Client: How does a binder grip a site where acidic side chains, which favour water, lie among hydrophobic ones? My target is the bacterial nitrogenase cofactor biosynthesis protein NifB.

Target sequence: MLIAVASKDGREINQHFGHAERFLIYEVEGDDAKLVDEKKVERYCSYDVDHPLRSHILEAIACALAGCRAVVCAQIGQAPQMAMERLGIDAYVADGLIKPTLVEIARVL

Starting nanobody: QLQLVESGGGLVQAGGSMRLSCAASRNIYNYIMGWHRQAPGKQRELVAKILTRATKYADSVKGRFTISRDNTKNTVYLQMNSLKVEDTAVYYCAAKSLSTGEEYWGQGTQVTVSS

Backbone model:
Amino acid sequence: MLIAVASKDGREINQHFGHAERFLIYEVEGDDAKLVDEKKVERYCSYDVDHPLRSHILEAIACALAGCRAVVCAQIGQAPQMAMERLGIDAYVADGLIKPTLVEIARVL
Amino acid sequence: QLQLVESGGGLVQAGGSMRLSCAASRNIYNYIMGWHRQAPGKQRELVAKILTRATKYADSVKGRFTISRDNTKNTVYLQMNSLKVEDTAVYYCAAKSLSTGEEYWGQGTQVTVSS
């Protein structure tokens, strides 16, 4: 299964959804998690909350993450969570090392 | 068998706060812990769950509710802030074994939010 992660360093879950300029795409199978792709995105928080382009950026991020079962971030707001979940992408807030965390999340998806 | 006992429910005015507790009869280290709720005439729904390092919230409670766990006390908490009448429900503590997938449920505690 595919899981998207917001990370500053490719090691830990330490980036907020709205501040991410990329998402790391992991393939998770059993007890194994492998980085398989990177999706570059415009930051959701580049514009004020009521700016007309903000919703278009969110839709672009949602499309970039299409096919993922989950997205994992250090923080995520209600509007982005709703957008992800409309596409069947569960939103999780986490910290710590990417790979062990994704293996645990995959067990409950 | 894991036993779960909820406490802290009751009557609260809209805009108020309340904290629920769930005491487990044994170590909860290898369990996914969560809170669910059921309003009259509705299906039981997830409110929040907590893994080792990850959490998930229902859209309707995000930003208002916080789940936490204290493994040394075998206890899970739900801090509920900015309560709305729509939050009125019976709240259930739940646990799922990471090794077997077996689920355990508490008896529930009533939360009533009045306007």

Consultant: It has to pair polar groups while covering nonpolar surface. In the starting model, the binder's CDR2 runs along the target strand bearing Y92 and V93 and meets the helix bearing E104, I105 and V108. Numbering is sequential along each chain, with no antibody scheme. Every structure and effect here is computed, and none is measured.

Client: Binder I32 rests on target V108, while binder K56 forms a salt bridge with target E85 and lies against Y92. What do I to V at position 32 and K to G at position 56 do to complex formation?

Consultant: It is predicted to be disfavoured relative to the start, and no reliable pose emerges. Glycine cannot make the salt bridge and valine has less reach, so either edit could be responsible.

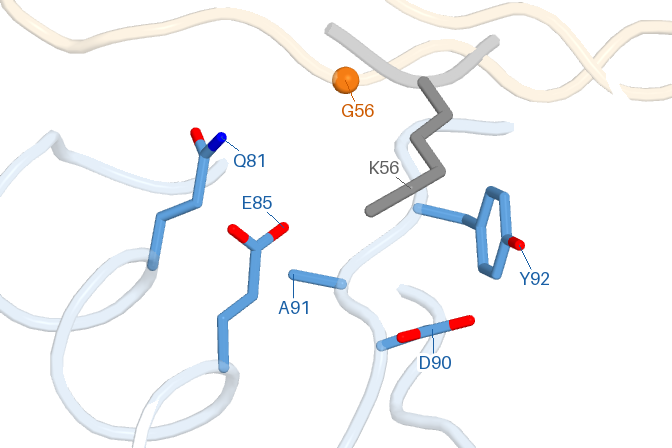
K to G at position 56 near target E85 and Y92, with the old side chain gray, the new one orange and target residues blue. In every panel, a dashed line is a polar contact in that particular model; the text goes by what most predictions agree on, which may be fewer bonds.

Client: Binder A54 sits against target I105. Does A to I at position 54 hurt or help?

Consultant: It is predicted to hurt binding badly. The complex cannot be modelled with confidence, perhaps because a space that suits a methyl group cannot take a larger, branched side chain.

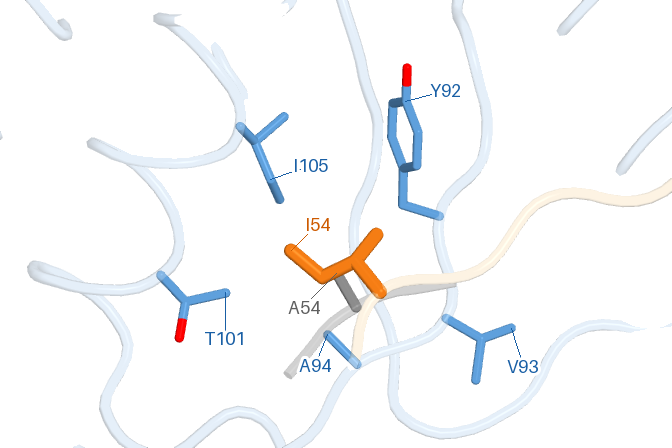
A to I at position 54, with target Y92, V93 and I105.

Client: Binder T55 makes a backbone-to-backbone hydrogen bond with target V93. Is T to G at position 55 worth synthesizing for tighter binding?

Consultant: No, it is expected to bind worse, and its placement is uncertain. Glycine has the same backbone bonding groups, but its flexibility may make this stretch harder to hold against the target strand.

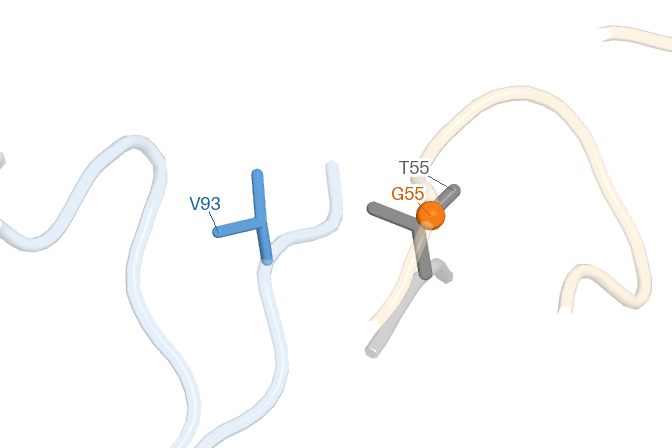
T to G at position 55 beside target V93, overlaid on the earlier design's pose.

Client: Binder K56 pairs with target E85, and L98 in CDR3 grazes target E104. Do K to E at position 56 and L to Y at position 98 leave the target bound more firmly?

Consultant: No, far less firmly in the prediction, with no dependable pose. Glutamate would plausibly be repelled by target E85 and D90, although the tyrosine may contribute too.

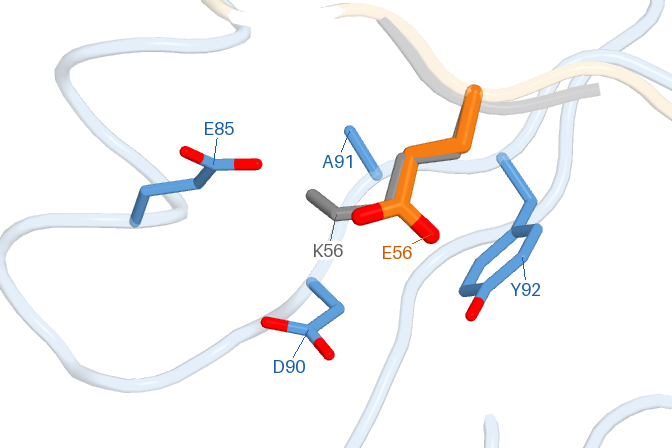
K to E at position 56 near target E85 and D90, overlaid on the earlier design's pose.

Client: How does I to L at position 32, the CDR1 contact with target V108, affect complex formation?

Consultant: It is predicted to be favoured, making this the best design so far. Leucine keeps the contact, binder L51 now also reaches V108, and binder K49 gains a hydrogen bond to target Y92. Moving the branch point outward may let the neighbouring side chains settle more snugly.

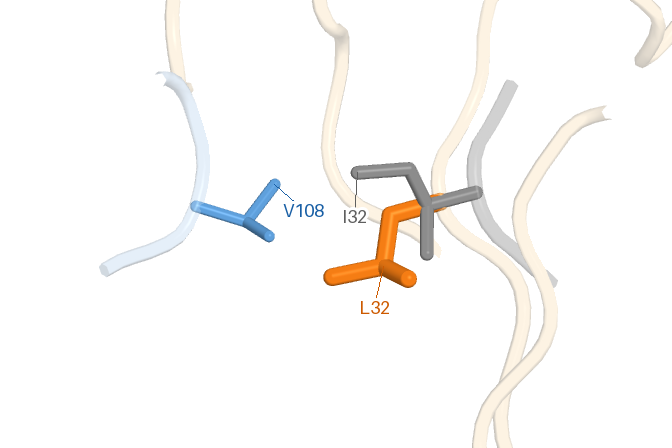
I to L at position 32 beside target V108.

Client: With L32 in place, binder L51 lies against target E104, I105 and V108, while binder L98 skims E104, R107 and V108. Do L to H at position 51 and L to E at position 98 help or hurt?

Consultant: They hurt predicted binding greatly, leaving no trustworthy pose. Histidine brings polarity to a largely hydrophobic contact, and glutamate puts negative charge near target E104. Either could explain the loss.

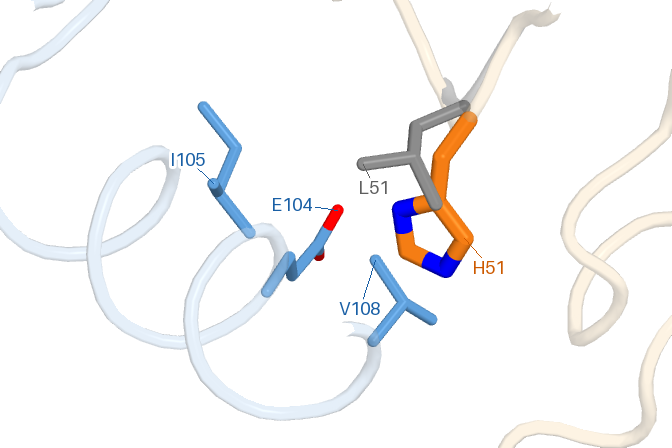
L to H at position 51, with target E104, I105 and V108.

Client: Binder K56 contacts target E85 and Y92, and binder A58 only brushes target Q81. Is a variant with K to R at position 56 and A to S at position 58 worth making?

Consultant: Yes, likely so. It is predicted to bind better, and both edits join L32 in the best design so far. R56 forms salt bridges with both target E85 and D90 while staying against Y92, whereas S58 still hardly meets Q81. Binder R53 also gains packing against target D95, as does binder L98 against E104. Arginine's broad charged group is a plausible cause, but the edits are not separated.

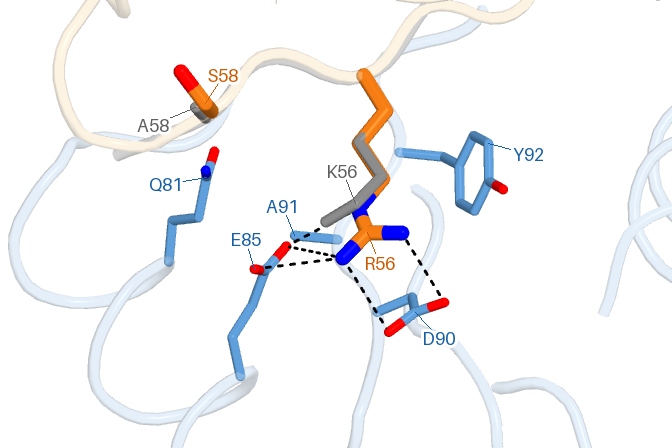
K to R at position 56 and A to S at position 58, with target Q81, E85, D90 and Y92.

Client: Binder S58 grazes target Q81, and binder L98 now leans on target E104. I'm curious whether S to L at position 58 and L to Y at position 98 give a firmer hold.

Consultant: No, the computed hold is much weaker. Y98 hydrogen bonds to target E104 and lies against it and V108, L58 stays marginal, and binder R53 loses its packing with target D95. These contacts do not readily explain so large a loss.

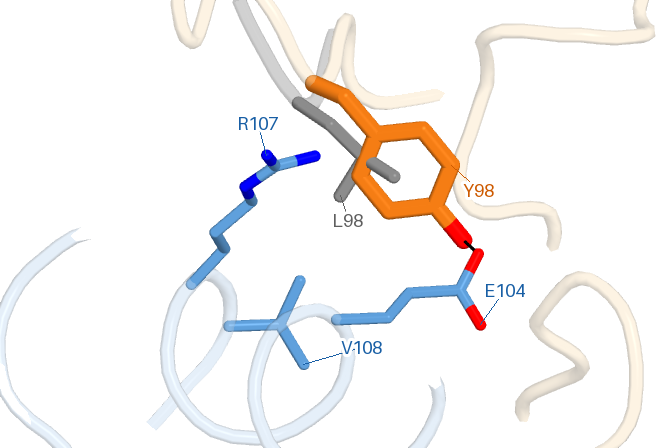
L to Y at position 98, with target E104, R107 and V108.

Client: Binder R56 bridges target E85 and D90. Predict the effect of R to H at position 56 on complex formation.

Consultant: It is predicted to be disfavoured. Histidine stays against target Y92 and hydrogen bonds to the backbone of A91, but both salt bridges go, as does some packing by binder R53 and L98. Shorter and mostly neutral, it probably cannot serve the two acids.

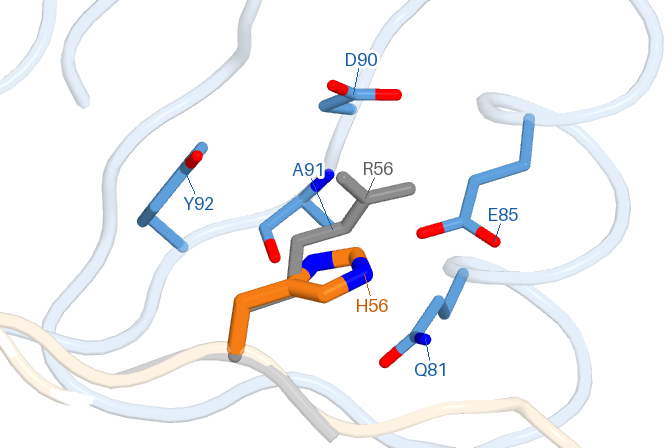
R to H at position 56, with target E85, D90, A91 and Y92.

Client: Binder Y29, in CDR1, has no consistent contact with the target. Does Y to D at position 29 hurt or help?

Consultant: It helps predicted binding, so D29 is carried into the best design so far. Aspartate makes no lasting contact either, so the interface offers no explanation. An effect on loop shape is possible, but speculative.

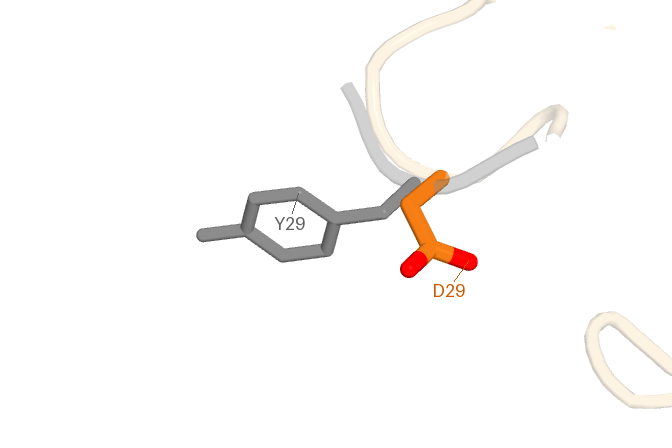
Y to D at position 29, with no target residue close enough to be drawn.

Client: Binder L32 touches target V108, and binder S58 is at the fringe of target Q81. Are L to I at position 32 and S to N at position 58 worth synthesizing together?

Consultant: No, the variant is expected to bind far worse. I32 still meets V108 and N58 remains peripheral, but binder L51 loses target V108 and binder L98 loses its packing on E104. This fits the idea that leucine at 32 helps seat L51, though asparagine may share the blame.

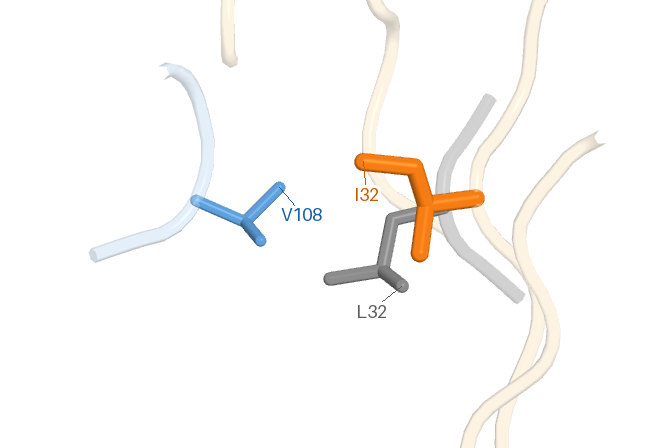
L to I at position 32 beside target V108.

Client: Binder T55 pairs its backbone with target V93. Does T to D at position 55 leave the target held more firmly?

Consultant: No, much less firmly, as modelled. The backbone bond survives, while binder L98 no longer rests on target E104. The contacts say little about the size of the loss, but a carboxylate may be costly to bring against this acidic surface.

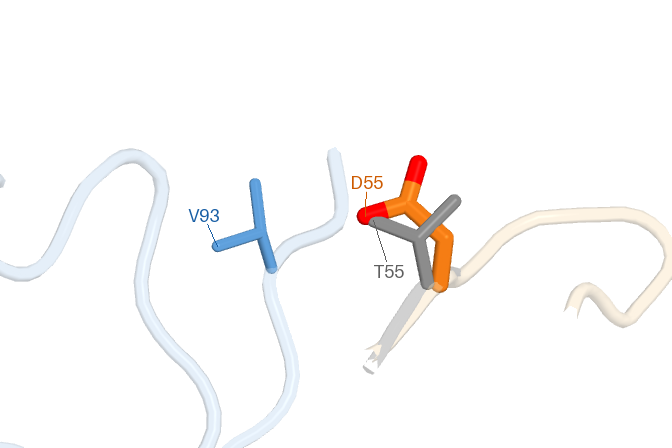
T to D at position 55 beside target V93.

Client: Binder T52 hydrogen bonds to target E104 through both backbone and side chain, and binder L98 lies against that same glutamate. What happens to complex formation with T to V at position 52 and L to I at position 98?

Consultant: It is predicted to be strongly disfavoured. Valine, lacking the hydroxyl, keeps only the backbone bond, and I98 shifts to target R107. Binder R53 gives up its salt bridge and hydrogen bond with target D95 for contacts with T101 and E104, while binder T55 adds a bond to target V93. The lost polar pairings may outweigh the gains, but neither edit is isolated.

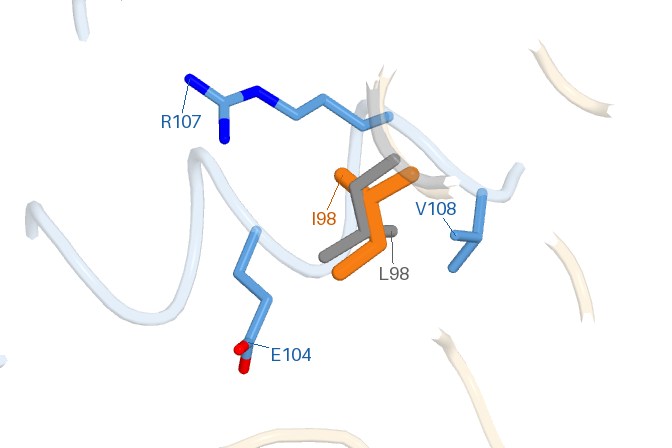
L to I at position 98, with target E104, R107 and V108.

Client: Binder K49 and R56 both lie against target Y92, and R56 also meets E85, D90 and A91. Do K to D at position 49 and R to S at position 56 help or hurt?

Consultant: They are predicted to hurt severely, and no convincing pose is found. Together they remove two positive charges and add a negative one, which probably suits the target's acids poorly.

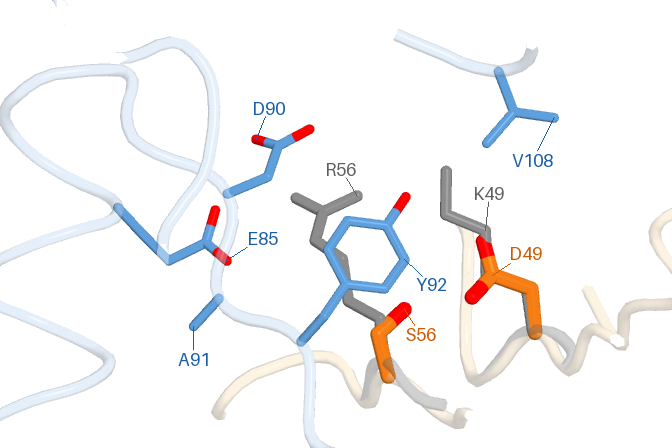
K to D at position 49 and R to S at position 56 near target E85, D90 and Y92, overlaid on the earlier design's pose.

Client: Is T to A at position 55, where the binder's backbone bonds to target V93, worth making for tighter binding?

Consultant: Probably not; predicted binding is about unchanged, so T55 stays. The backbone bond persists. Binder K62 and L98 gain contacts with target Q78 and R107 respectively, while packing against target A91 and E104 by binder R56 and L98 lapses. Threonine's hydroxyl seems dispensable here, since a small neutral side chain suffices.

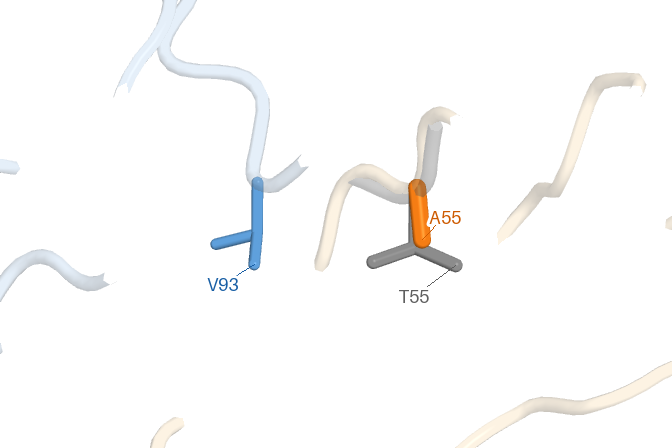
T to A at position 55 beside target V93.

Client: Binder L51 nestles among target E104, I105 and V108. Would L to R at position 51 hold the target more firmly?

Consultant: No, far less firmly by prediction, and the binder has no well-defined placement. Despite the nearby glutamate, a long charged side chain probably fits poorly against hydrophobic I105 and V108.

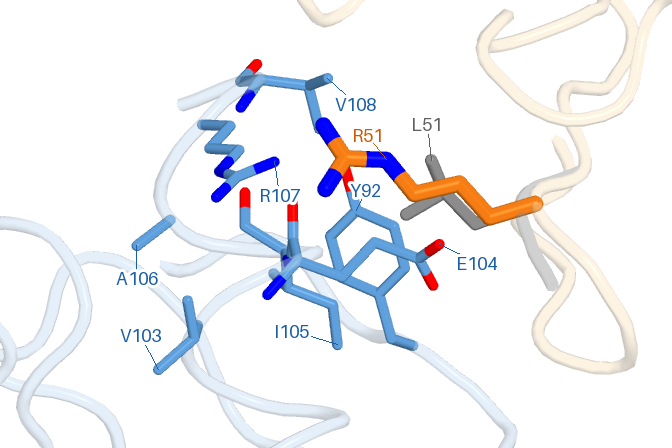
L to R at position 51 near target E104, I105 and V108, overlaid on the earlier design's pose.

Client: Binder R56 pairs with target E85 and D90 and lies along A91 and Y92. How does R to T at position 56 affect complex formation?

Consultant: It is predicted to be heavily disfavoured, with no reliable structure to inspect. Threonine is short and uncharged, so it presumably forfeits both salt bridges and much of the packing.

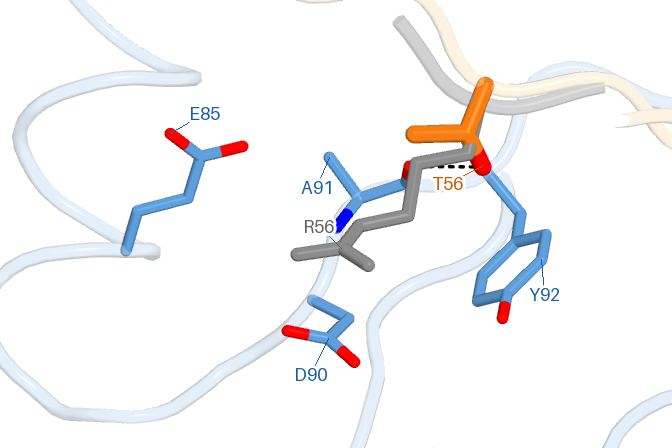
R to T at position 56, with target E85, D90, A91 and Y92.

Client: Which design comes out best overall?

Consultant: The one carrying Y to D at position 29, I to L at position 32, K to R at position 56 and A to S at position 58. It is predicted to bind far better than the start, with moderate confidence in the modelled interface.

Its sequence: QLQLVESGGGLVQAGGSMRLSCAASRNIDNYLMGWHRQAPGKQRELVAKILTRATRYSDSVKGRFTISRDNTKNTVYLQMNSLKVEDTAVYYCAAKSLSTGEEYWGQGTQVTVSS

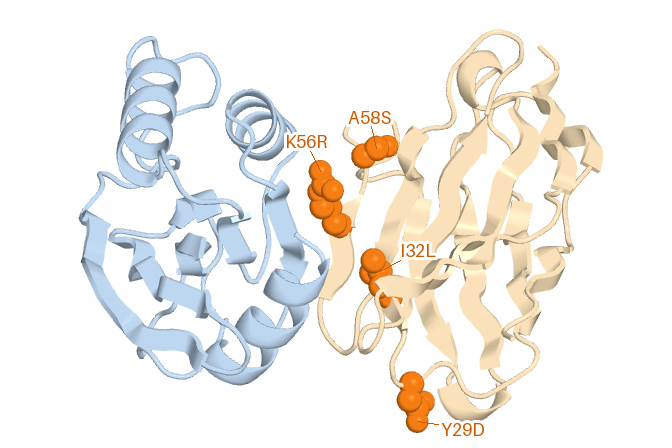
The whole final complex, with the target pale blue, the binder pale orange and side chains that differ from the start as orange spheres.

Client: What does this target want from a binder?

Consultant: The predictions favour an interface centred on CDR2, with a long, positive side chain at binder position 56, where arginine reaches both target E85 and D90. They favour leucines at 32 and 51 against the target helix around V108, alanine over bulkier isoleucine at 54, and threonine or alanine at 55, whose backbone pairs with target V93. Aspartate at 29 is preferred to tyrosine for reasons the contacts leave open.

The best model also has binder T52 and L98 on target E104, binder R53 on target D95 and binder K49 on target Y92, with framework D59 and K62 bonding to target Q81. None of these is edited alone, so their separate worth is uncertain, as is that of binder S58.

The predictions argue against acids at binder 55 and probably 56, shorter neutral residues at 56, glycine at 55, bulk at 54 and positive charge at 51.